The target is a DUF3572 domain-containing protein from Alphaproteobacteria.

Target sequence: MNQELADITALQAVAYLLSDEKRISWLLGETGLSSDELRLSPDNPDILAGILDFLLAHEEILIDFCACNELDPNLLQQIRPFFPGAYQEFHTP

Starting nanobody, numbered sequentially along the chain: QVQLQESGGGLVQPGGSLRLSCAASGSSFEILFMGWYRQVPGKERELVATITGSGRKLFADSARGRFTISRGNAKNTVYLQMNNLKPEDTAVYYCWSLVFSGTFRQTWGQGTQVTVSS

Every structure and binding effect here is a computer prediction, not a measurement.

Q: The binder's CDR3 residue Phe100 rests on target Arg39, and Phe104 on target Leu18, Ile24, Ser35, Leu38 and Arg39. With proline in place of Phe100 and leucine in place of Phe104, is the design a stronger binder?

A: No, it is predicted to be far weaker. No reliable bound structure emerges. Lost aromatic surface or a loop stiffened by proline could be responsible, but the two mutations cannot be separated.

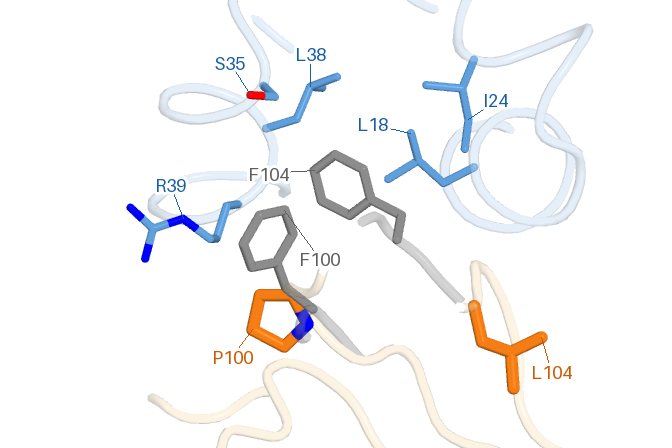
Proline in place of Phe100 and leucine in place of Phe104 near target Leu18 and Arg39, with old side chains gray, new ones orange and target residues blue. The close-ups each come from a single predicted structure, whose polar contacts are dashed; the text follows the consensus of the predictions, so the two can differ.

Q: Binder Thr50, in CDR2, has no consistent target contact. Does leucine in its place improve binding?

A: Yes, predicted binding goes up, and this design becomes the current lead. Leu50 only grazes target Leu11, but binder Leu32 gains contact with target Pro42, and binder Thr52 hydrogen-bonds to target Asp43. The larger nonpolar side chain may help its neighbors settle against the target.

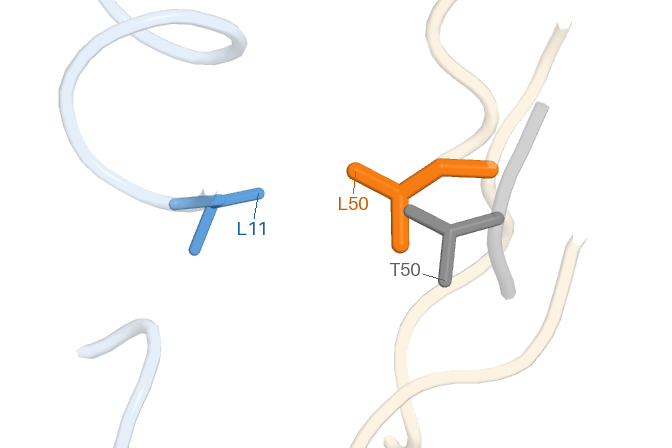
Leucine in place of Thr50, with target Leu11.

Q: Binder Leu58 (CDR2) lies against target Glu4, Asp7, Ile8 and Leu11, and binder Leu98 (CDR3) against target Leu18. Would valine in place of Leu58 and serine in place of Leu98 hurt binding?

A: Yes, the pair is predicted to hurt. Val58 reaches only target Ile8 and Gln12, while Ser98 still meets Leu18. Both side chains are smaller and probably bury less nonpolar surface, though either could be the cause.

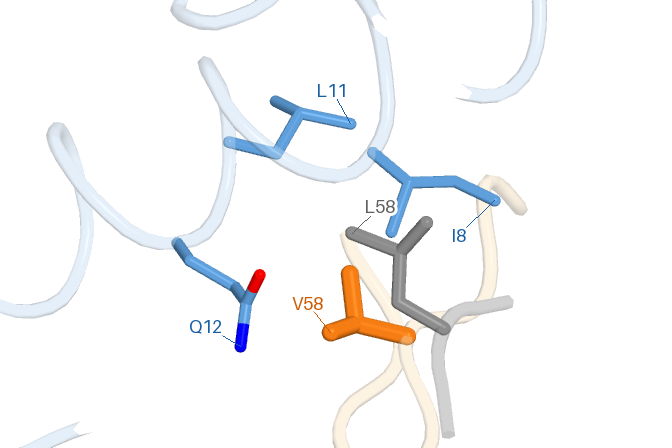
Valine in place of Leu58, with target Ile8, Leu11 and Gln12.

Q: Evaluate phenylalanine in place of binder Leu98, which touches target Leu18: better, worse or equivalent?

A: A far better binder by prediction, and now the current lead. Phe98 covers target Val14, Ala15 and Leu18. The ring likely fills out a hydrophobic stretch of helix that leucine only partly reached, with little Ala15 leaving it room.

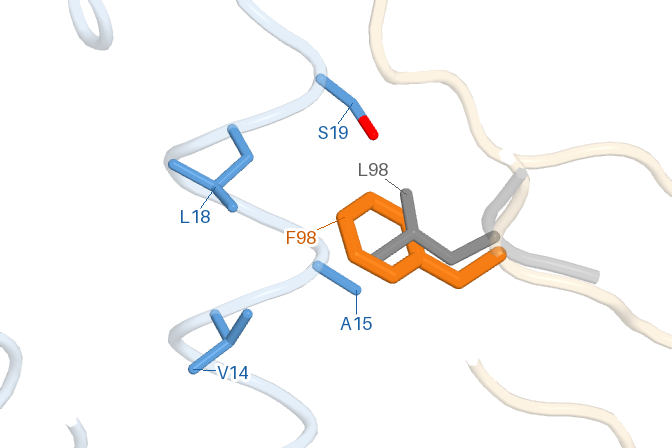
Phenylalanine in place of Leu98, with target Val14, Ala15 and Leu18.

Q: In CDR3, binder Thr103 brushes target Glu21, and Phe104 contacts target Leu18, Ile24, Leu38 and Arg39. Do arginine in place of Thr103 and tyrosine in place of Phe104 disrupt association?

A: No, association is predicted to improve, and both mutations join the current lead. Arg103 forms a salt bridge with target Glu21 and a hydrogen bond to the backbone of Ser19. Tyr104 stays on target Leu18 and hydrogen-bonds to the backbone of Arg39. The new polar bonds plausibly help, but this design alone cannot divide the credit.

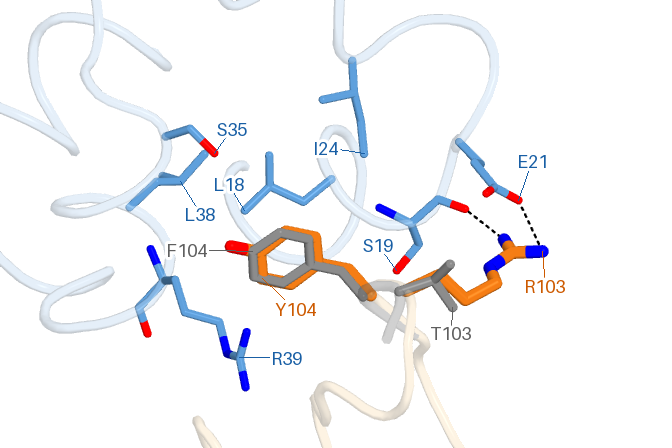
Arginine in place of Thr103 and tyrosine in place of Phe104, with target Leu18, Ser19, Glu21 and Arg39.

Q: Binder Phe98 sits on target Val14, Ala15 and Leu18. With tyrosine in its place, is the design stronger than the current lead?

A: No, it is predicted to be much weaker, with no dependable docking arrangement. The added hydroxyl probably crowds a snug nonpolar site or is buried without a hydrogen-bond partner.

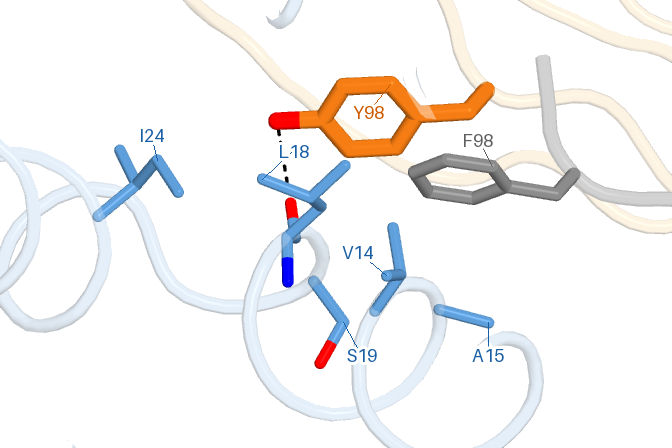
Tyrosine in place of Phe98, with target Val14, Ala15 and Leu18.

Q: Binder Phe33, in CDR1, nestles against target Leu11, Val14 and Pro42. Does tyrosine in its place make the binder bind better?

A: No, predicted binding is far worse. Tyr33 hydrogen-bonds to the backbone of target Pro42 and trades Leu11 for Leu18, but the binder shifts and its Tyr37 loses a hydrogen bond to target Gln12. Making room for the hydroxyl seems to cost more than the new bond returns.

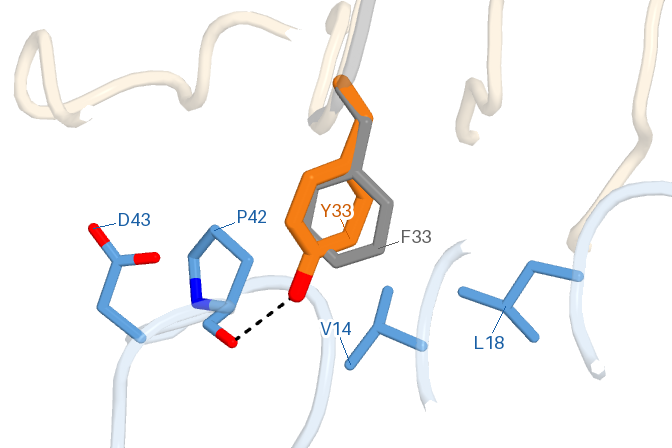
Tyrosine in place of Phe33, with target Val14, Leu18 and Pro42.

Q: Would aspartate in place of binder Phe33, on target Leu11, Val14 and Pro42, hurt binding?

A: Yes, it is predicted to hurt badly, and the binder finds no convincing position. Aspartate removes the ring and puts a negative charge among nonpolar residues near acidic target Asp43, all likely unfavorable.

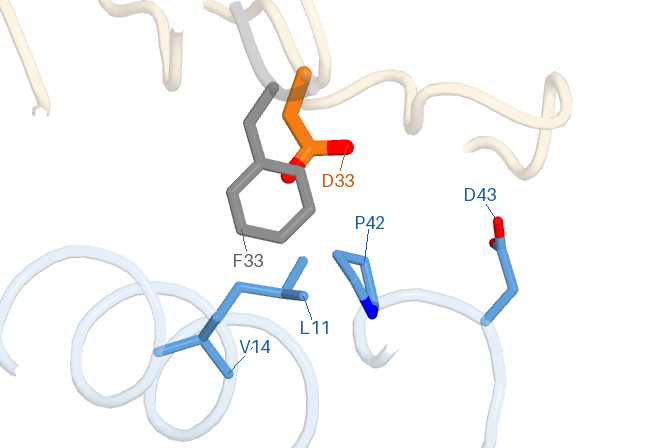
Aspartate in place of Phe33, with target Leu11, Val14, Pro42 and Asp43.

Q: Binder Phe33 touches target Leu11, Val14 and Pro42, while binder Tyr104 engages target Leu18 and the Arg39 backbone. Evaluate tryptophan in place of Phe33 with glutamine in place of Tyr104: better, worse or equivalent?

A: A far worse binder in the prediction. It docks differently, with Trp33 on target Val14, Leu18 and Pro42, and Gln104 making no lasting contact. Excess bulk at 33, the missing ring at 104, or both may be at fault.

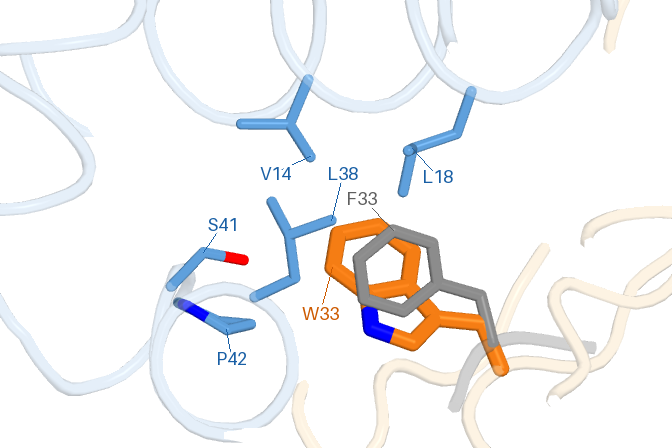
Tryptophan in place of Phe33, with target Val14, Leu18 and Pro42.

Q: Binder Leu32, in CDR1, leans on target Pro42. Does isoleucine in its place disrupt association?

A: Yes, predicted association weakens. Ile32 still touches target Pro42, but neighboring binder Phe33 exchanges target Val14 for Ala15. Branching closer to the backbone may nudge that ring out of its preferred fit.

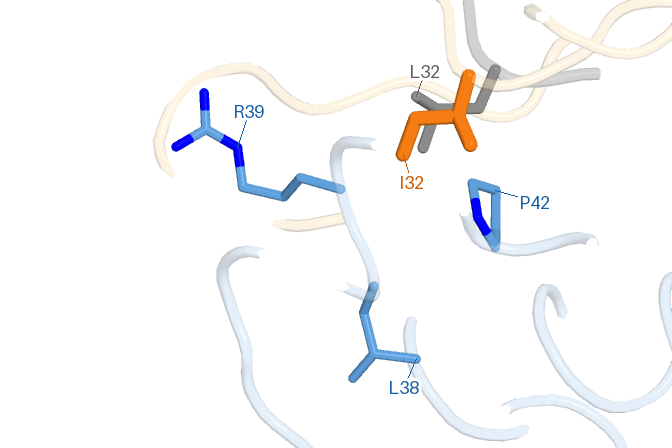
Isoleucine in place of Leu32, with target Leu38, Arg39 and Pro42.

Q: Binder Ser28, in CDR1, makes no regular contact with the target. With aspartate in its place, is the design a stronger binder?

A: No, it is predicted to be equivalent, and the current lead stays. Asp28 also remains clear of the target, so its charge presumably has little to act on.

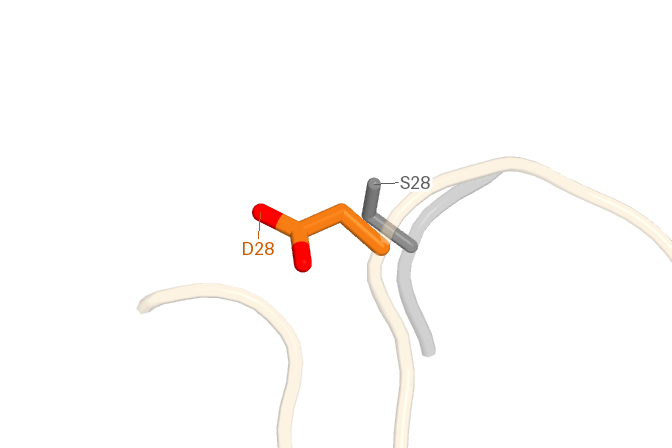
Aspartate in place of Ser28, with no target residue near enough to draw.

Q: Binder Leu50 contacts target Leu11, and binder Tyr104 meets target Leu18 and the Arg39 backbone. Do lysine in place of Leu50 and valine in place of Tyr104 improve binding?

A: No, binding is expected to drop steeply, and no trustworthy complex forms. Lysine may bury a charge beside target Leu11, and valine may be too short to replace the ring. Their shares are unknown.

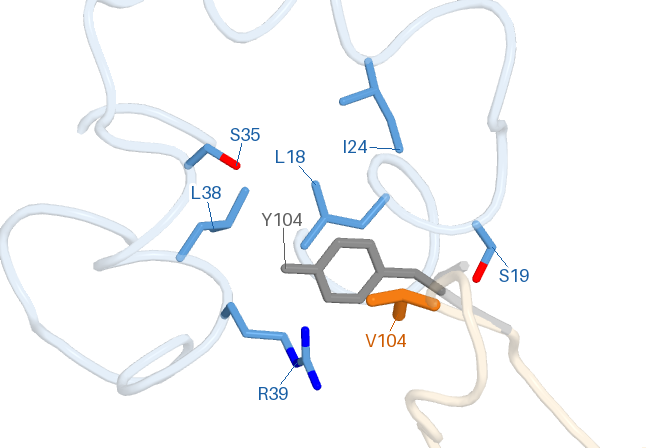
Valine in place of Tyr104, with target Leu18, Leu38 and Arg39.

Q: Binder Leu32 and Phe33 both touch target Pro42, and Phe33 also meets target Leu11 and Val14. Would proline in place of Leu32 and tyrosine in place of Phe33 hurt binding?

A: Yes, the predicted harm is large. Both still reach target Pro42, Tyr33 again bonding to its backbone, but the binder sits differently. Tyrosine alone was already very costly, so proline's own effect is unclear.

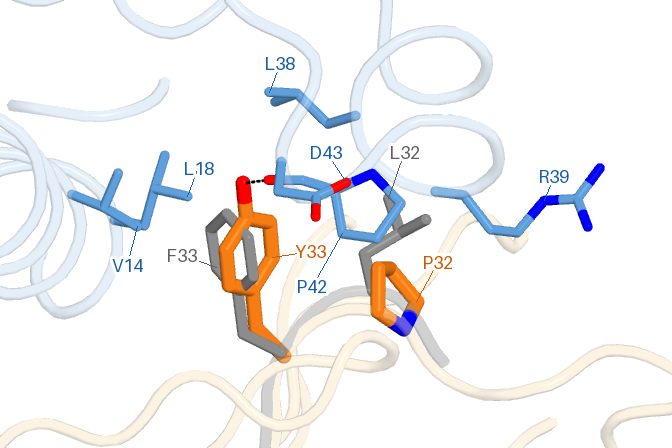
Proline in place of Leu32 and tyrosine in place of Phe33, with target Val14, Leu18 and Pro42.

Q: Binder Tyr104 rests on target Leu18 and hydrogen-bonds to the Arg39 backbone. Evaluate phenylalanine in its place: better, worse or equivalent?

A: Equivalent by prediction, so the current lead keeps tyrosine. Phe104 lacks the hydrogen bond but lies against target Leu18, Leu38 and Arg39. The hydroxyl appears dispensable, which suggests that binder Arg103 supplied most of the gain when it arrived with Tyr104.

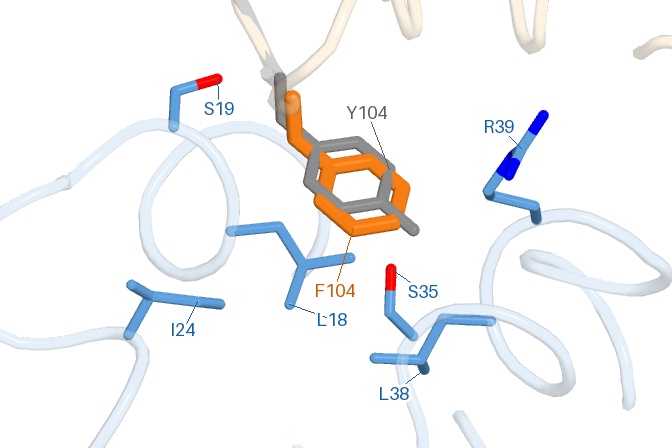
Phenylalanine in place of Tyr104, with target Leu18, Leu38 and Arg39.

Q: Binder Arg105, in CDR3, only skims target Ser19. Does phenylalanine in its place disrupt association?

A: No, predicted association is about the same, and the mutation is not kept. Phe105 is just as peripheral, which probably explains the tolerance. Binder Arg103 loses its hydrogen bond to target Ser19 at no evident cost.

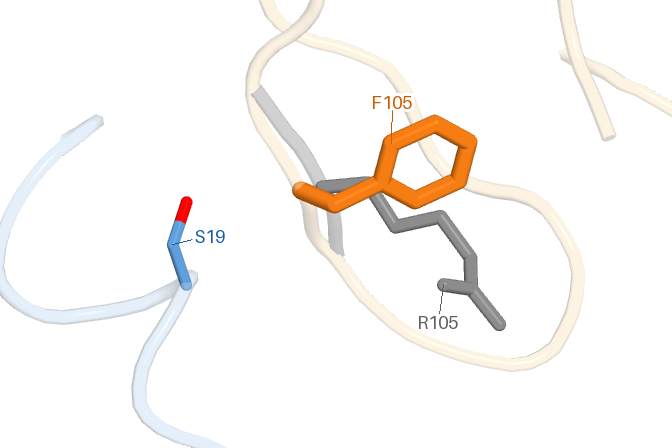
Phenylalanine in place of Arg105, with target Ser19.

Q: With lysine in place of binder Tyr104, which contacts target Leu18 and the Arg39 backbone, is the design stronger than the current lead?

A: No, it is predicted to be far weaker. Lys104 holds no stable contact, the binder shifts, and its Phe98 loses target Val14. A flexible, positive side chain likely suits neither the nonpolar patch nor nearby target Arg39.

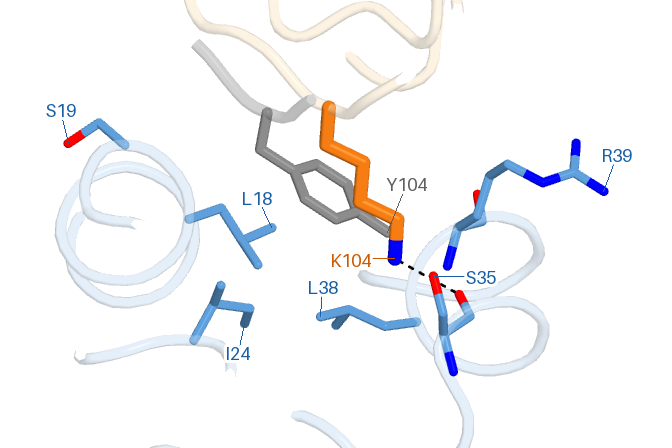
Lysine in place of Tyr104, with target Leu18, Leu38 and Arg39.

The best design overall carries leucine in place of Thr50, phenylalanine in place of Leu98, arginine in place of Thr103 and tyrosine in place of Phe104. It is predicted to bind far better than the starting nanobody, with a confidently modelled interface.

Final sequence: QVQLQESGGGLVQPGGSLRLSCAASGSSFEILFMGWYRQVPGKERELVALITGSGRKLFADSARGRFTISRGNAKNTVYLQMNNLKPEDTAVYYCWSFVFSGRYRQTWGQGTQVTVSS

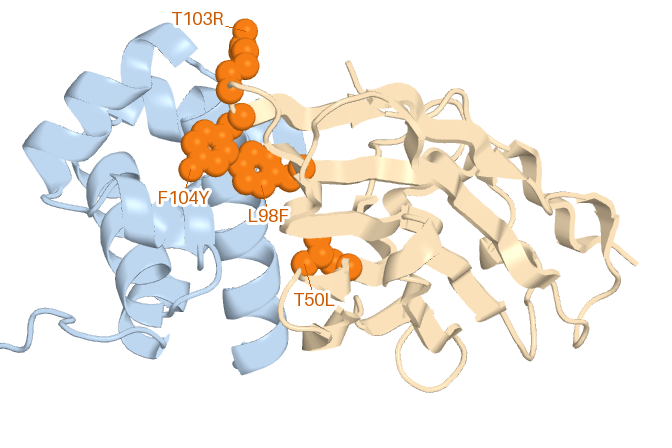
The final complex, with the target pale blue, the binder pale orange and side chains that differ from the start as orange spheres.

The predictions favor close-fitting nonpolar side chains over target Leu11, Val14, Ala15, Leu18 and Pro42. Binder positions 33 and 98 do best with phenylalanine, while 104 accepts phenylalanine or tyrosine. Leucine is favored at binder 32 and 50, and remains at 58, though that position was never changed alone.

Around this core, the predictions favor arginine at binder 103, opposite target Glu21. The modelled interface also pairs binder Glu30, Arg56 and Arg64 with target Arg39, Asp7 and Glu4, respectively, although these were not varied. Binder positions 28 and 105 tolerate the mutations tried.

The predictions argue against a hydroxyl on the ring at binder 33 or 98, aspartate at 33, isoleucine at 32 and lysine at 104. Every design without an aromatic ring at 104 fares far worse, though most carry a second mutation.